Minibinder against a fungal chitin-binding type-1 domain protein

The target is a chitin-binding type-1 domain-containing protein from the fungal order Xylariales; domains of this type are small, disulfide-rich modules that recognise chitin. The sequence used here may be one domain of a longer protein.

Target sequence: MQFLTSKLAIIFLATAAWTATTPDGTCGNEKAGDNKAFTCTRELPCCSSYGYCGASDAYCLSSTGCQSAFSFSENNITSTACYAPRNGTVSPDGTCGRARAGVHGYKCPSTPDMECCSVAGWCGNTADHCAASNGCQASFGKCI

The site is a largely aromatic surface. Target Tyr50, Tyr52, Tyr59 and Trp122 supply the rings, Ser48 and His129 add polar groups, and loops around Asp24, Asp93, Asp113 and Asn125 form the rim. The binder is an 89-residue, three-helix minibinder.

Starting design: MEKEFLSFVKVFEKYKKEFVKKYKATKSKKLKIHVTNDFMHQLHRLNDSIKHHFKGANLSPELKKKIESLEKFIEKFIKQLEKLVKKLN

A model of the two together, with the target as the first chain:
Amino acid sequence: MQFLTSKLAIIFLATAAWTATTPDGTCGNEKAGDNKAFTCTRELPCCSSYGYCGASDAYCLSSTGCQSAFSFSENNITSTACYAPRNGTVSPDGTCGRARAGVHGYKCPSTPDMECCSVAGWCGNTADHCAASNGCQASFGKCI
Amino acid sequence: MEKEFLSFVKVFEKYKKEFVKKYKATKSKKLKIHVTNDFMHQLHRLNDSIKHHFKGANLSPELKKKIESLEKFIEKFIKQLEKLVKKLN
């Protein structure tokens, strides 16, 4: 009983504190956040899984681990800055296909160095990525 | 697998080149910090991509050593960038 009430009191005090807006572009507790629990700004609203604030898909896609709790929010309500992948979402991490991206999947960028989706679900430009005979995924990139 | 390892090296060099260009193009301390944070973010993602790509692969001892060296080199580079951000603050 007493150890449960002590833990609850500590938790309540911690949860009652306002999180500070990031002074340096780091956020959350993980990785670069380093247990500082900073929240992102309106300009760079999404807290990535690596603890950096940004505005692109690399930060904001929920499938990459965007952290709503440390993303920008109006009036201390739950942040809506993080978003799900949509049809045609370009890979934020060099993976392609559905394995890490949900039902719509990631497409490879249209750049010559990354445009082919291998059978293993990686973007690249080698014959192992691009050749149809090697299992290139035409739904998620170019194939030869 | 050697070709895919070399592709990761090319991605690192591309990110570094883009960073240098963006860093030199901005005058503001705040924007330099953001550009550097963004590059460190890319490098963390690159190291995770390397880890995931080669996880469970049947690698020669020599290629395994090269992959580990690249990951370590990227980690060292991130540490240097952290020092740069500290100087900018």
């Amino acid at each position: 009983m007493q150890f449960l009430t002590s833990k609850l009191a500590i938790i309540f005090l911690a949860t009652a504190a306002w999180t500070a807006t990031t002074p340096d572009g780091t956020c959350g507790n993980e990785k670069a956040g380093d247990n500082k629990a900073f929240t992102c700004t309106r300009e760079l609203p999404c807290c990535s899984s690596y603890g950096y604030c940004g505005a692109s898909d690399a930060y904001c896609l929920s499938s990459t681990g965007c952290q709503s709790a440390f993303s920008f929010s109006e009036n201390n309500i739950t942040s809506t800055a993080c978003y799900a992948p949509r049809n045609g979402t370009v890979s934020p991490d060099g993976t392609c296909g559905r394995a890490r991206a949900g039902v719509h999947g990631y497409k490879c960028p249209s750049t010559p160095d990354m445009e082919c989706c291998s059978v293993a679900g990686w973007c690249g430009n080698t014959a192992d990525h691009c050749a149809a005979s090697n299992g290139c995924q035409a739904s998620f990139g170019k194939c030869i | 697998m050697e070709k895919e390892f070399l592709s990761f090296v090319k991605v690192f060099e591309k990110y570094k080149k883009e960073f240098v260009k963006k860093y030199k193009a901005t005058k503001s301390k705040k924007l330099k910090i953001h550009v550097t944070n963004d590059f460190m973010h890319q490098l963390h993602r690159l190291n995770d991509s390397i880890k995931h790509h080669f996880k469970g692969a049947n690698l020669s001892p020599e290629l395994k050593k090269k992959i580990e060296s690249l990951e370590k080199f990227i980690e060292k580079f991130i540490k240097q960038l952290e020092k740069l951000v500290k100087k900018l603050n």

Helix 2 carries most of the starting interface: His34, Asn37, Asp38, Met40, His41, His44, Arg45, Asp48, Ser49, His52 and His53 all meet the target. Both the structures and the effects on binding described here are computed estimates, and no experiment has tested them. Each round changes the template, meaning the best design so far.

The first round combines p.Lys14Phe on helix 1 with p.Asn37Gln, p.Asp38Trp and p.Asp48Glu on helix 2. Together they likely make the binder much looser than the template, which stays as it is. In the template, Asn37 hydrogen-bonds to the backbone of target Asp24 and packs against Tyr52, while Asp38 and Asp48 hydrogen-bond to Tyr59 and Tyr50. The variant is not placed with confidence, so its contacts can't be read. Replacing the small, charged Asp38 with bulky Trp may contribute, but the four mutations aren't separated.

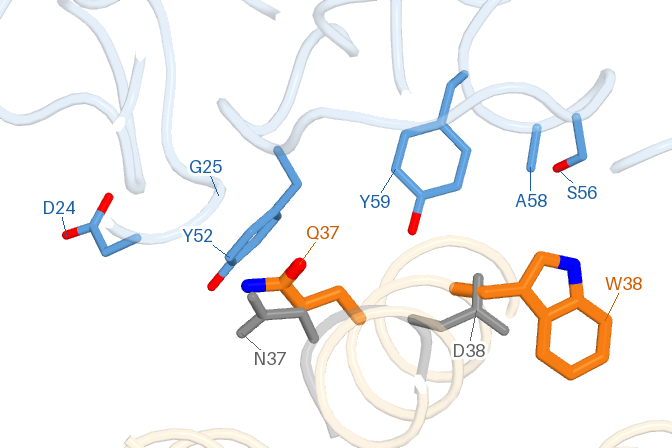
Binder mutations p.Asn37Gln and p.Asp38Trp near target Asp24, Tyr52 and Tyr59, with the old side chains in gray, the new ones in orange and the target's residues in blue. Dashes in these pictures mark polar contacts in a single prediction; some don't hold up in repeat predictions, and the text doesn't count them.

The next round brings p.Val11Ile on helix 1 with p.Arg45Met and p.Ser49Met on helix 2. Basically, the trio pushes predicted binding upward, and the variant becomes the template. Ile11 now packs against target Met114, which Val11 does not steadily reach. Met45 keeps Tyr50 and adds Ala58, giving up Arg45's hydrogen bond to the Ala58 backbone. Met49 trades Trp122 for Asp93 and Gly94. The added nonpolar surface plausibly helps, though no single mutation can claim the gain.

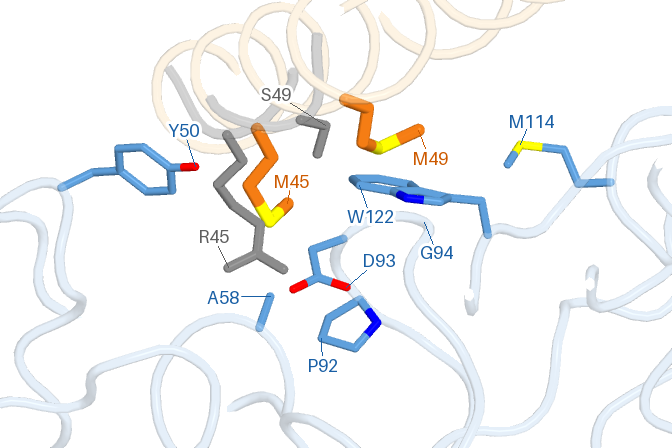
Binder mutations p.Arg45Met and p.Ser49Met near target Tyr50, Ala58, Gly94 and Trp122.

Three helix 2 mutations follow: p.Asn37Ser, p.Asp38Trp and p.Met40Phe. Once this variant is considered, binding is expected to decrease sharply relative to the template, which is kept. Asn37 holds the Asp24 backbone and Tyr52, Asp38 holds Tyr59, and Met40 packs on Tyr52. The model finds no reliable placement for the new version. Ser is shorter than Asn and may not span the same distance to Asp24, but the blame can't be divided among the three.

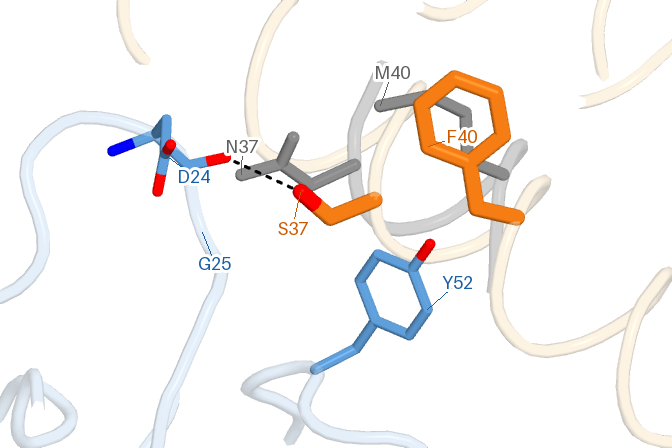
Binder mutations p.Asn37Ser and p.Met40Phe near target Asp24, Gly25 and Tyr52.

This round pairs p.Glu4Asp and p.Lys14Arg on helix 1 with p.His53Tyr near the end of helix 2. The combination likely makes a tighter binder than the template, and it is carried forward. Asp4 only grazes target Thr126 and His129, where Glu4 hydrogen-bonds to both, and position 14 has no steady contact before or after. Tyr53, however, packs on Trp122 and hydrogen-bonds to His129, where His53 makes only slight contact. An aromatic side chain beside Trp122 is a reasonable explanation, though not an isolated one.

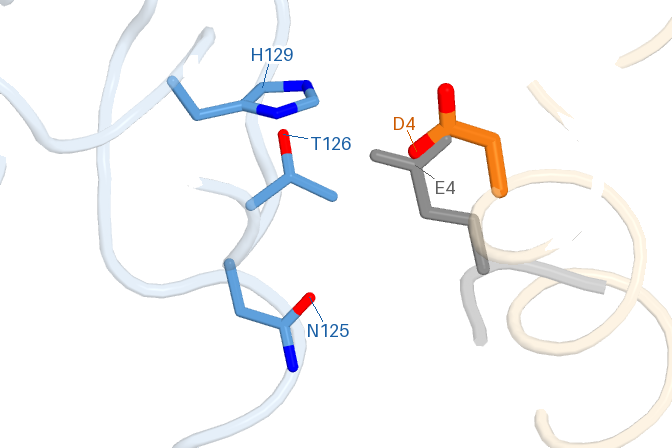
Binder mutation p.Glu4Asp near target Asn125, Thr126 and His129.

Four helix 2 positions change next: p.Asp38Lys, p.His41Tyr, p.Met49Ile and p.Tyr53Gln. Basically, the set is predicted to push binding strongly downward, so the template stands. Lys38 loses the hydrogen bond to target Tyr59. Tyr41 still covers Ser48, Tyr50, Tyr52, Ala58 and Tyr59, but swaps the Ser48 hydrogen bond for one to the Ala58 backbone. Ile49 still packs, on Gly94 and Trp122, while Gln53 keeps His129 and loses Trp122. Met45, itself unchanged, also lets go of Tyr50, Ala58 and Pro92. The likely cause is the combined loss of polar and packing contacts.

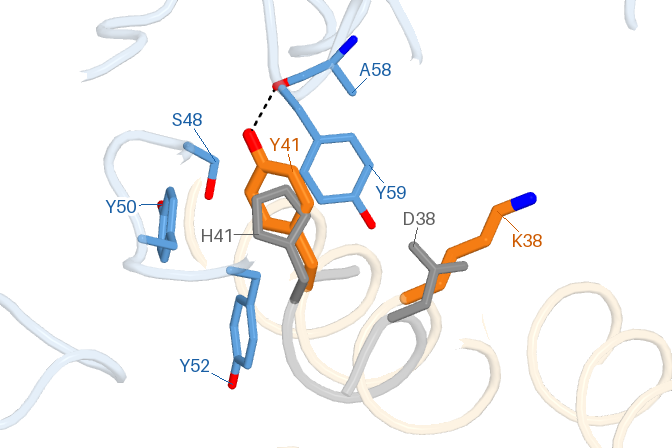
Binder mutations p.Asp38Lys and p.His41Tyr near target Ser48, Tyr50, Tyr52 and Tyr59.

Here p.Ser7Asn on helix 1 comes with p.Glu82Arg and p.Lys83Glu on helix 3. Once the variant is considered, binding is expected to stay about level with the template, which is retained. Asn7 gains a good deal on paper: hydrogen bonds to target Asn125 and the Asp113 backbone, plus packing on Asp113, where Ser7 makes only slight contact with Asn125. Arg82 brushes Tyr52, and position 83 touches nothing steadily. The contacts don't explain why the gain at position 7 brings no predicted benefit.

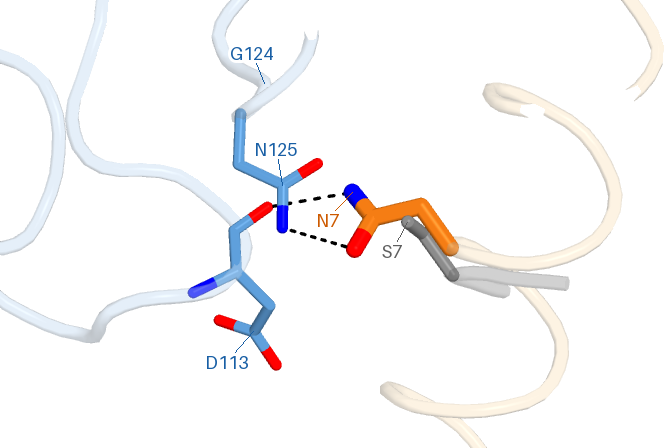
Binder mutation p.Ser7Asn near target Asp113, Gly124 and Asn125.

This round joins p.Ile11Glu on helix 1 with p.Asp48Trp and p.Tyr53Val on helix 2. The three likely leave a far looser binder than the template, which is unchanged. Glu11 loses the packing on target Met114, Trp48 only grazes Tyr50 where Asp48 hydrogen-bonds and packs, and Val53 reaches neither Trp122 nor His129. Met45 also loses Tyr50. A charged side chain is a poor match for the nonpolar Met114, which may be part of the story.

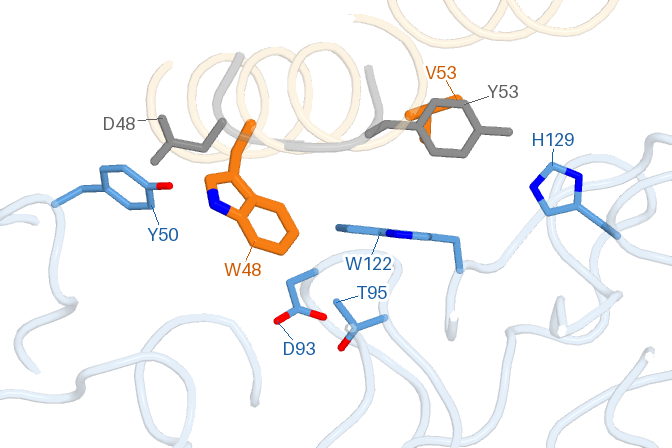
Binder mutations p.Asp48Trp and p.Tyr53Val near target Tyr50, Trp122 and His129.

Four scattered mutations come next: p.Lys10Ser on helix 1, p.Met40Ile and p.His52Gly on helix 2, and p.Lys64Glu on helix 3. Basically, they push predicted binding upward, and the variant becomes the template. Ile40 packs on target Tyr52 just as Met40 does. Ser10 lightly touches Asp113, Gly52 gives up most of the contact with Trp122, Glu64 touches nothing steadily, and Met49 loses Asp93. Contacts are lost at least as much as gained, so they don't account for the improvement.

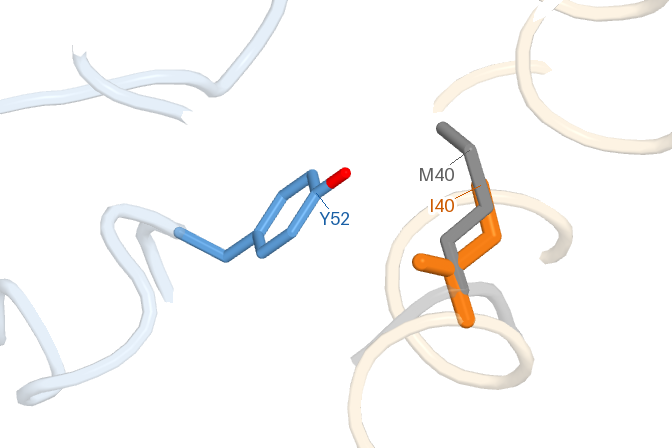
Binder mutation p.Met40Ile near target Tyr52.

The following round has p.Val20Ile on helix 1, p.His44Tyr on helix 2 and p.Asn58Glu in the loop before helix 3. Once they are considered, binding is expected to stay roughly level with the template, which is kept. Tyr44 holds on to target Tyr50 and adds Tyr52, as a larger aromatic ring plausibly can. Positions 20 and 58 have no steady target contact in either version. The extra packing brings no clear predicted gain.

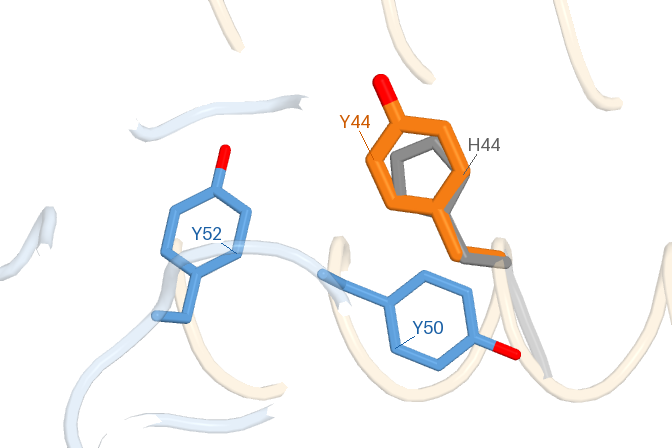
Binder mutation p.His44Tyr near target Tyr50 and Tyr52.

Now p.Ile11Thr and p.Arg14Ile on helix 1 are combined with p.Ile40Val on helix 2. The variant is likely a looser binder than the template, which remains in place. In the current template Ile11 packs on target Asp113 and Met114, and Arg14 packs on Thr111 and forms a salt bridge with Asp113. Thr11 and Ile14 keep none of this, and Ser7 loses its hydrogen bond to Asn125. Val40 still packs on Tyr52. An uncharged Ile cannot pair with the acidic Asp113, which probably matters here.

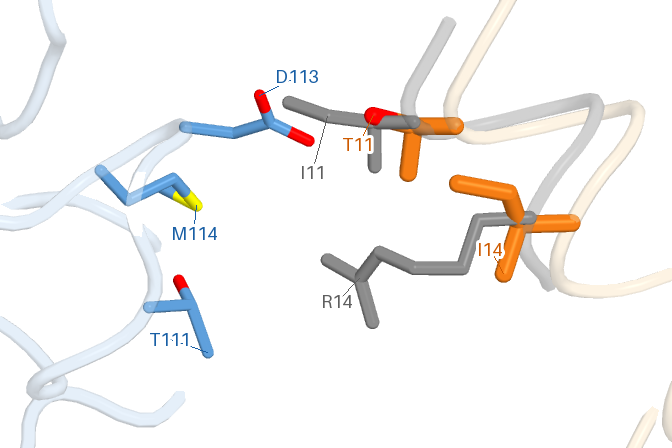
Binder mutations p.Ile11Thr and p.Arg14Ile near target Thr111, Asp113 and Met114.

This set is p.His34Asp and p.His41Glu on helix 2, p.Gln80Glu on helix 3 and p.Asn89Ala at the C-terminus. Basically, it is predicted to push binding steeply downward, and the template holds. Glu41 keeps the hydrogen bond to target Ser48 but packs only on Tyr50 and Tyr59, losing Tyr52 and Ala58. Asp34 still packs on Leu44, position 80 is out of contact, and Ala89 drops a light touch on Pro23 and Asp24. Charged Glu probably suits the aromatic pocket less well than His, but it does not act alone.

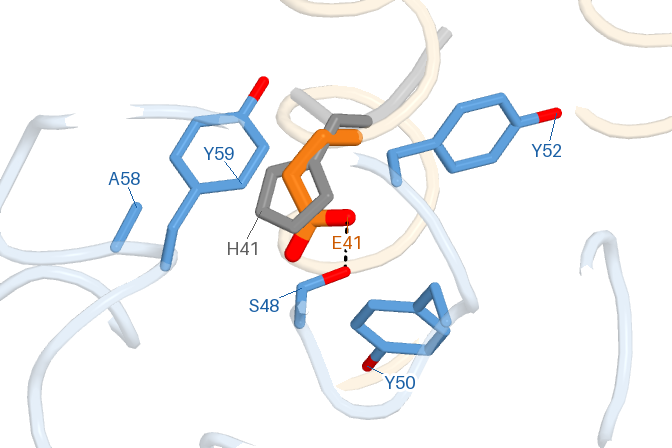
Binder mutation p.His41Glu near target Ser48, Tyr50, Tyr52, Ala58 and Tyr59.

In this round p.Arg14Lys on helix 1 appears with p.His41Asn on helix 2 and p.Glu82Tyr on helix 3. Once the variant is considered, binding is expected to decrease greatly relative to the template, which stays. Lys14 retains the positive charge, yet loses both Thr111 and the salt bridge with target Asp113. Asn41 keeps the Ser48 hydrogen bond but no longer packs on Tyr50 or Ala58. Tyr82 touches Tyr52 as lightly as Glu82 does. Asn is smaller than His and has no ring, so it likely covers less of the tyrosine cluster.

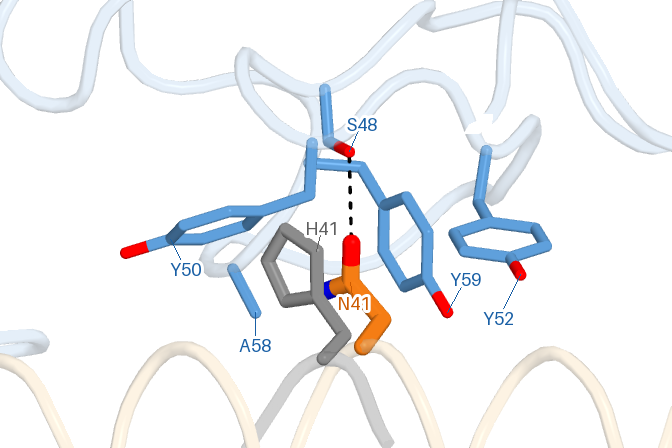
Binder mutation p.His41Asn near target Ser48, Tyr50, Tyr52, Ala58 and Tyr59.

Next come p.Ser7Asp on helix 1, p.Tyr53Leu on helix 2 and p.Glu82Tyr on helix 3. As a group they likely give a much looser binder than the template, which is kept. Asp7 maintains the hydrogen bond to target Asn125 and also packs on Asp113. Leu53 stays on Trp122 but loses His129, and Met49 moves from Trp122 to Asp93. Tyr82 makes the same faint contact as before. One plausible reason is that Asp7 puts a second negative charge beside Asp113.

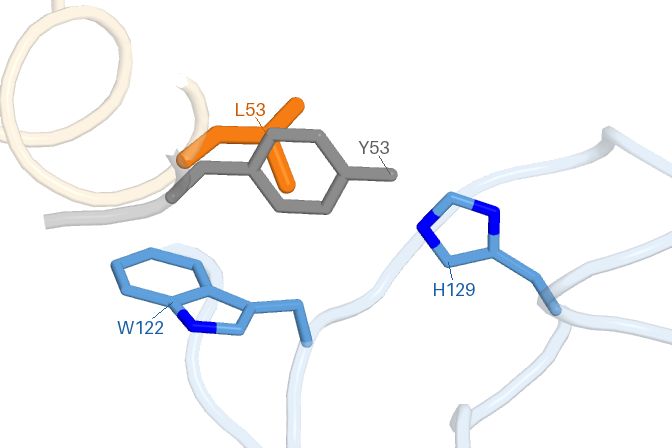
Binder mutation p.Tyr53Leu near target Trp122 and His129.

This round consists of p.Lys3Tyr on helix 1 and p.Asn37Ala and p.His41Lys on helix 2. Basically, the three are predicted to push binding far downward, and the template is unchanged. Asn37's grip on the target Asp24 backbone and Tyr52, and His41's broad contact with Ser48 and the tyrosines, are both at stake; Lys3 only brushes Thr126. The modelled placement is too uncertain to show what replaces them. Ala has no polar group in its side chain, so it cannot make Asn37's hydrogen bond.

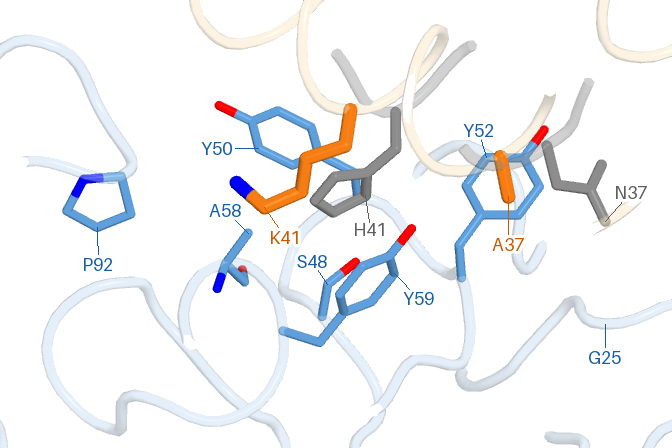
Binder mutations p.Asn37Ala and p.His41Lys near target Ser48, Tyr50, Tyr52 and Tyr59.

Here p.Arg14Tyr on helix 1 accompanies p.Gly52Leu on helix 2 and p.Asn89Ser at the C-terminus. Once they are considered, binding is expected to decrease relative to the template, which is retained. Leu52 gains packing on target Arg100 and Trp122. Helix 1 pays for it: Tyr14 has no steady contact, Ile11 leaves Asp113 and Met114, and Ser7 loses Asn125. Ser89 also drops its light contact. Losing the charge pairing with Asp113 may outweigh the new packing.

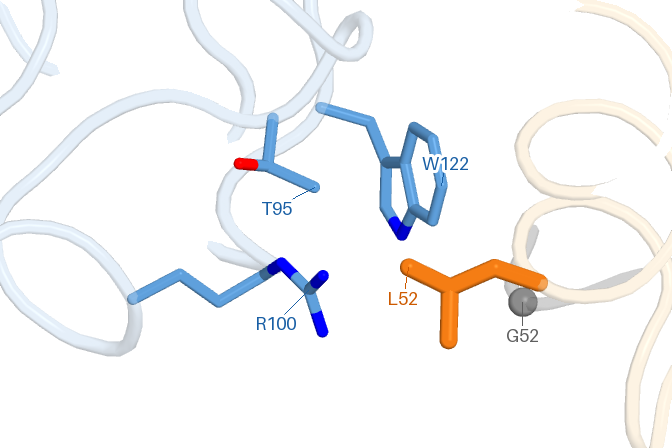
Binder mutation p.Gly52Leu near target Thr95, Arg100 and Trp122.

Three mutations to nonpolar residues fall on helix 2: p.Asp38Leu, p.His41Met and p.Met49Leu. The result is likely a far looser binder than the template, which stays. Met41 packs on all five of His41's target partners, Ser48, Tyr50, Tyr52, Ala58 and Tyr59, but lacks the Ser48 hydrogen bond. Leu38 packs on Tyr59 without hydrogen-bonding to it. Leu49 keeps Gly94 and Trp122 and loses Met114. With so much packing intact, the missing polar contacts are the likelier problem.

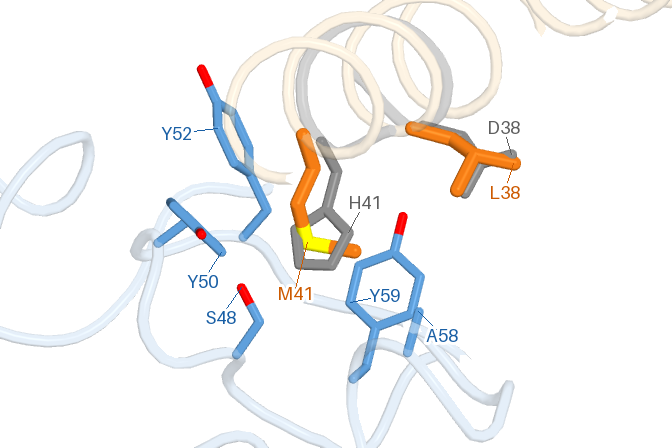
Binder mutations p.Asp38Leu and p.His41Met near target Ser48, Tyr50, Tyr52 and Tyr59.

This round takes p.Ile11Ser and p.Tyr15Ile on helix 1 together with p.Asn37Gly and p.Asp38Ile on helix 2. Basically, the four push predicted binding sharply downward, leaving the template as it is. They replace Ile11's packing on target Asp113 and Met114, Tyr15's light touch on Met114, and the hydrogen bonds of Asn37 and Asp38. No dependable placement emerges, so the new contacts are unknown. Gly37 and Ile38 both lack polar side-chain groups, which probably counts against them.

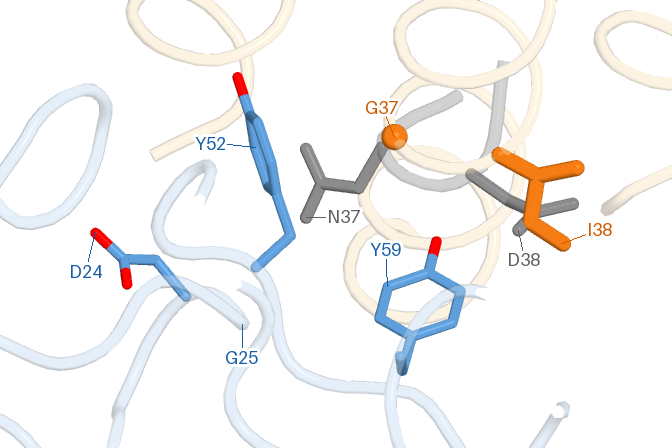
Binder mutations p.Asn37Gly and p.Asp38Ile near target Asp24, Gly25, Tyr52 and Tyr59.

The mutations here are p.Lys3Arg and p.Ile11Leu on helix 1, p.Met49Asp on helix 2 and p.Glu82Leu on helix 3. Once the variant is considered, binding is expected to fall well below that of the template, which is kept. The binder settles in a shifted position. Arg3 packs on target Thr126 and Leu11 moves to Trp122, but Asp49 only grazes Ala101, having lost Gly94, Met114 and Trp122. Ser7 and Arg14 lose their partners too. A charged Asp is a poor substitute for Met against this nonpolar patch.

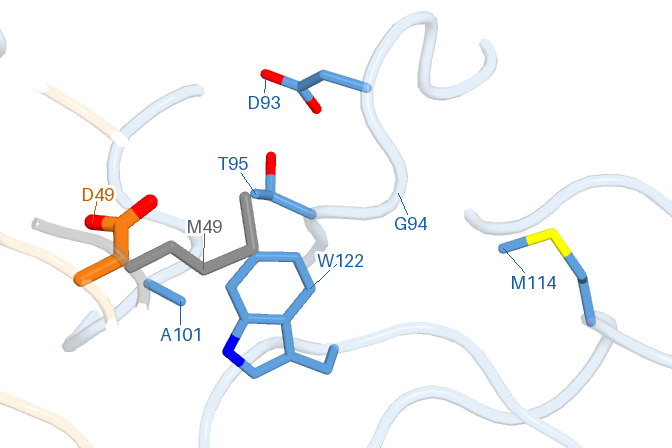
Binder mutation p.Met49Asp near target Gly94, Met114 and Trp122.

The best design overall is the template set by the round with p.Met40Ile, and it is predicted to bind far better than the starting design. It differs from the start by p.Glu4Asp, p.Lys10Ser, p.Val11Ile, p.Lys14Arg, p.Met40Ile, p.Arg45Met, p.Ser49Met, p.His52Gly, p.His53Tyr and p.Lys64Glu.

Best design: MEKDFLSFVSIFERYKKEFVKKYKATKSKKLKIHVTNDFIHQLHMLNDMIKGYFKGANLSPELEKKIESLEKFIEKFIKQLEKLVKKLN

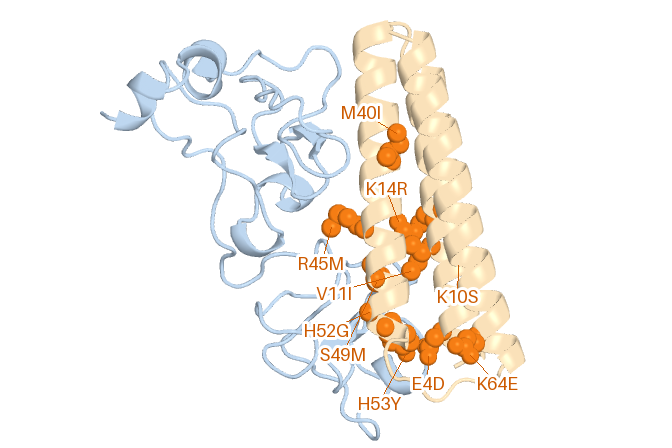
The whole complex, with the target in pale blue, the binder in pale orange and the side chains that differ from the start as orange spheres.

What this target wants, according to the predictions, is a helix 2 that combines polar anchors with nonpolar and aromatic packing. Position 41 is the clearest case. His both hydrogen-bonds to target Ser48 and covers the tyrosine cluster; Tyr and Met keep the packing without that bond, Glu and Asn keep the bond with less packing, and Lys gives no reliable placement. All five come with large predicted losses, though always alongside other mutations.

The predictions also favor keeping Asn37 for the Asp24 backbone and Tyr52, Asp38 for Tyr59, and Asp48 for Tyr50. No replacement tried at these positions does well, but none is tested alone. Around them, Met45 and Met49 supply flexible nonpolar contact, Ile40 packs on Tyr52, and Tyr53 reaches Trp122 and His129. Position 44 appears to accept either His or Tyr.

On helix 1, the favored pair is a nonpolar Ile11 near Met114 and a positively charged Arg14 near Asp113; Lys14 does not keep that salt bridge in the model. What to avoid, with the same caution about combined mutations, is charge at positions 11 and 49, loss of the polar groups at 37 and 38, and the assumption that more contact means better binding: Asn7, Tyr44 and Leu52 all add contacts without a predicted gain.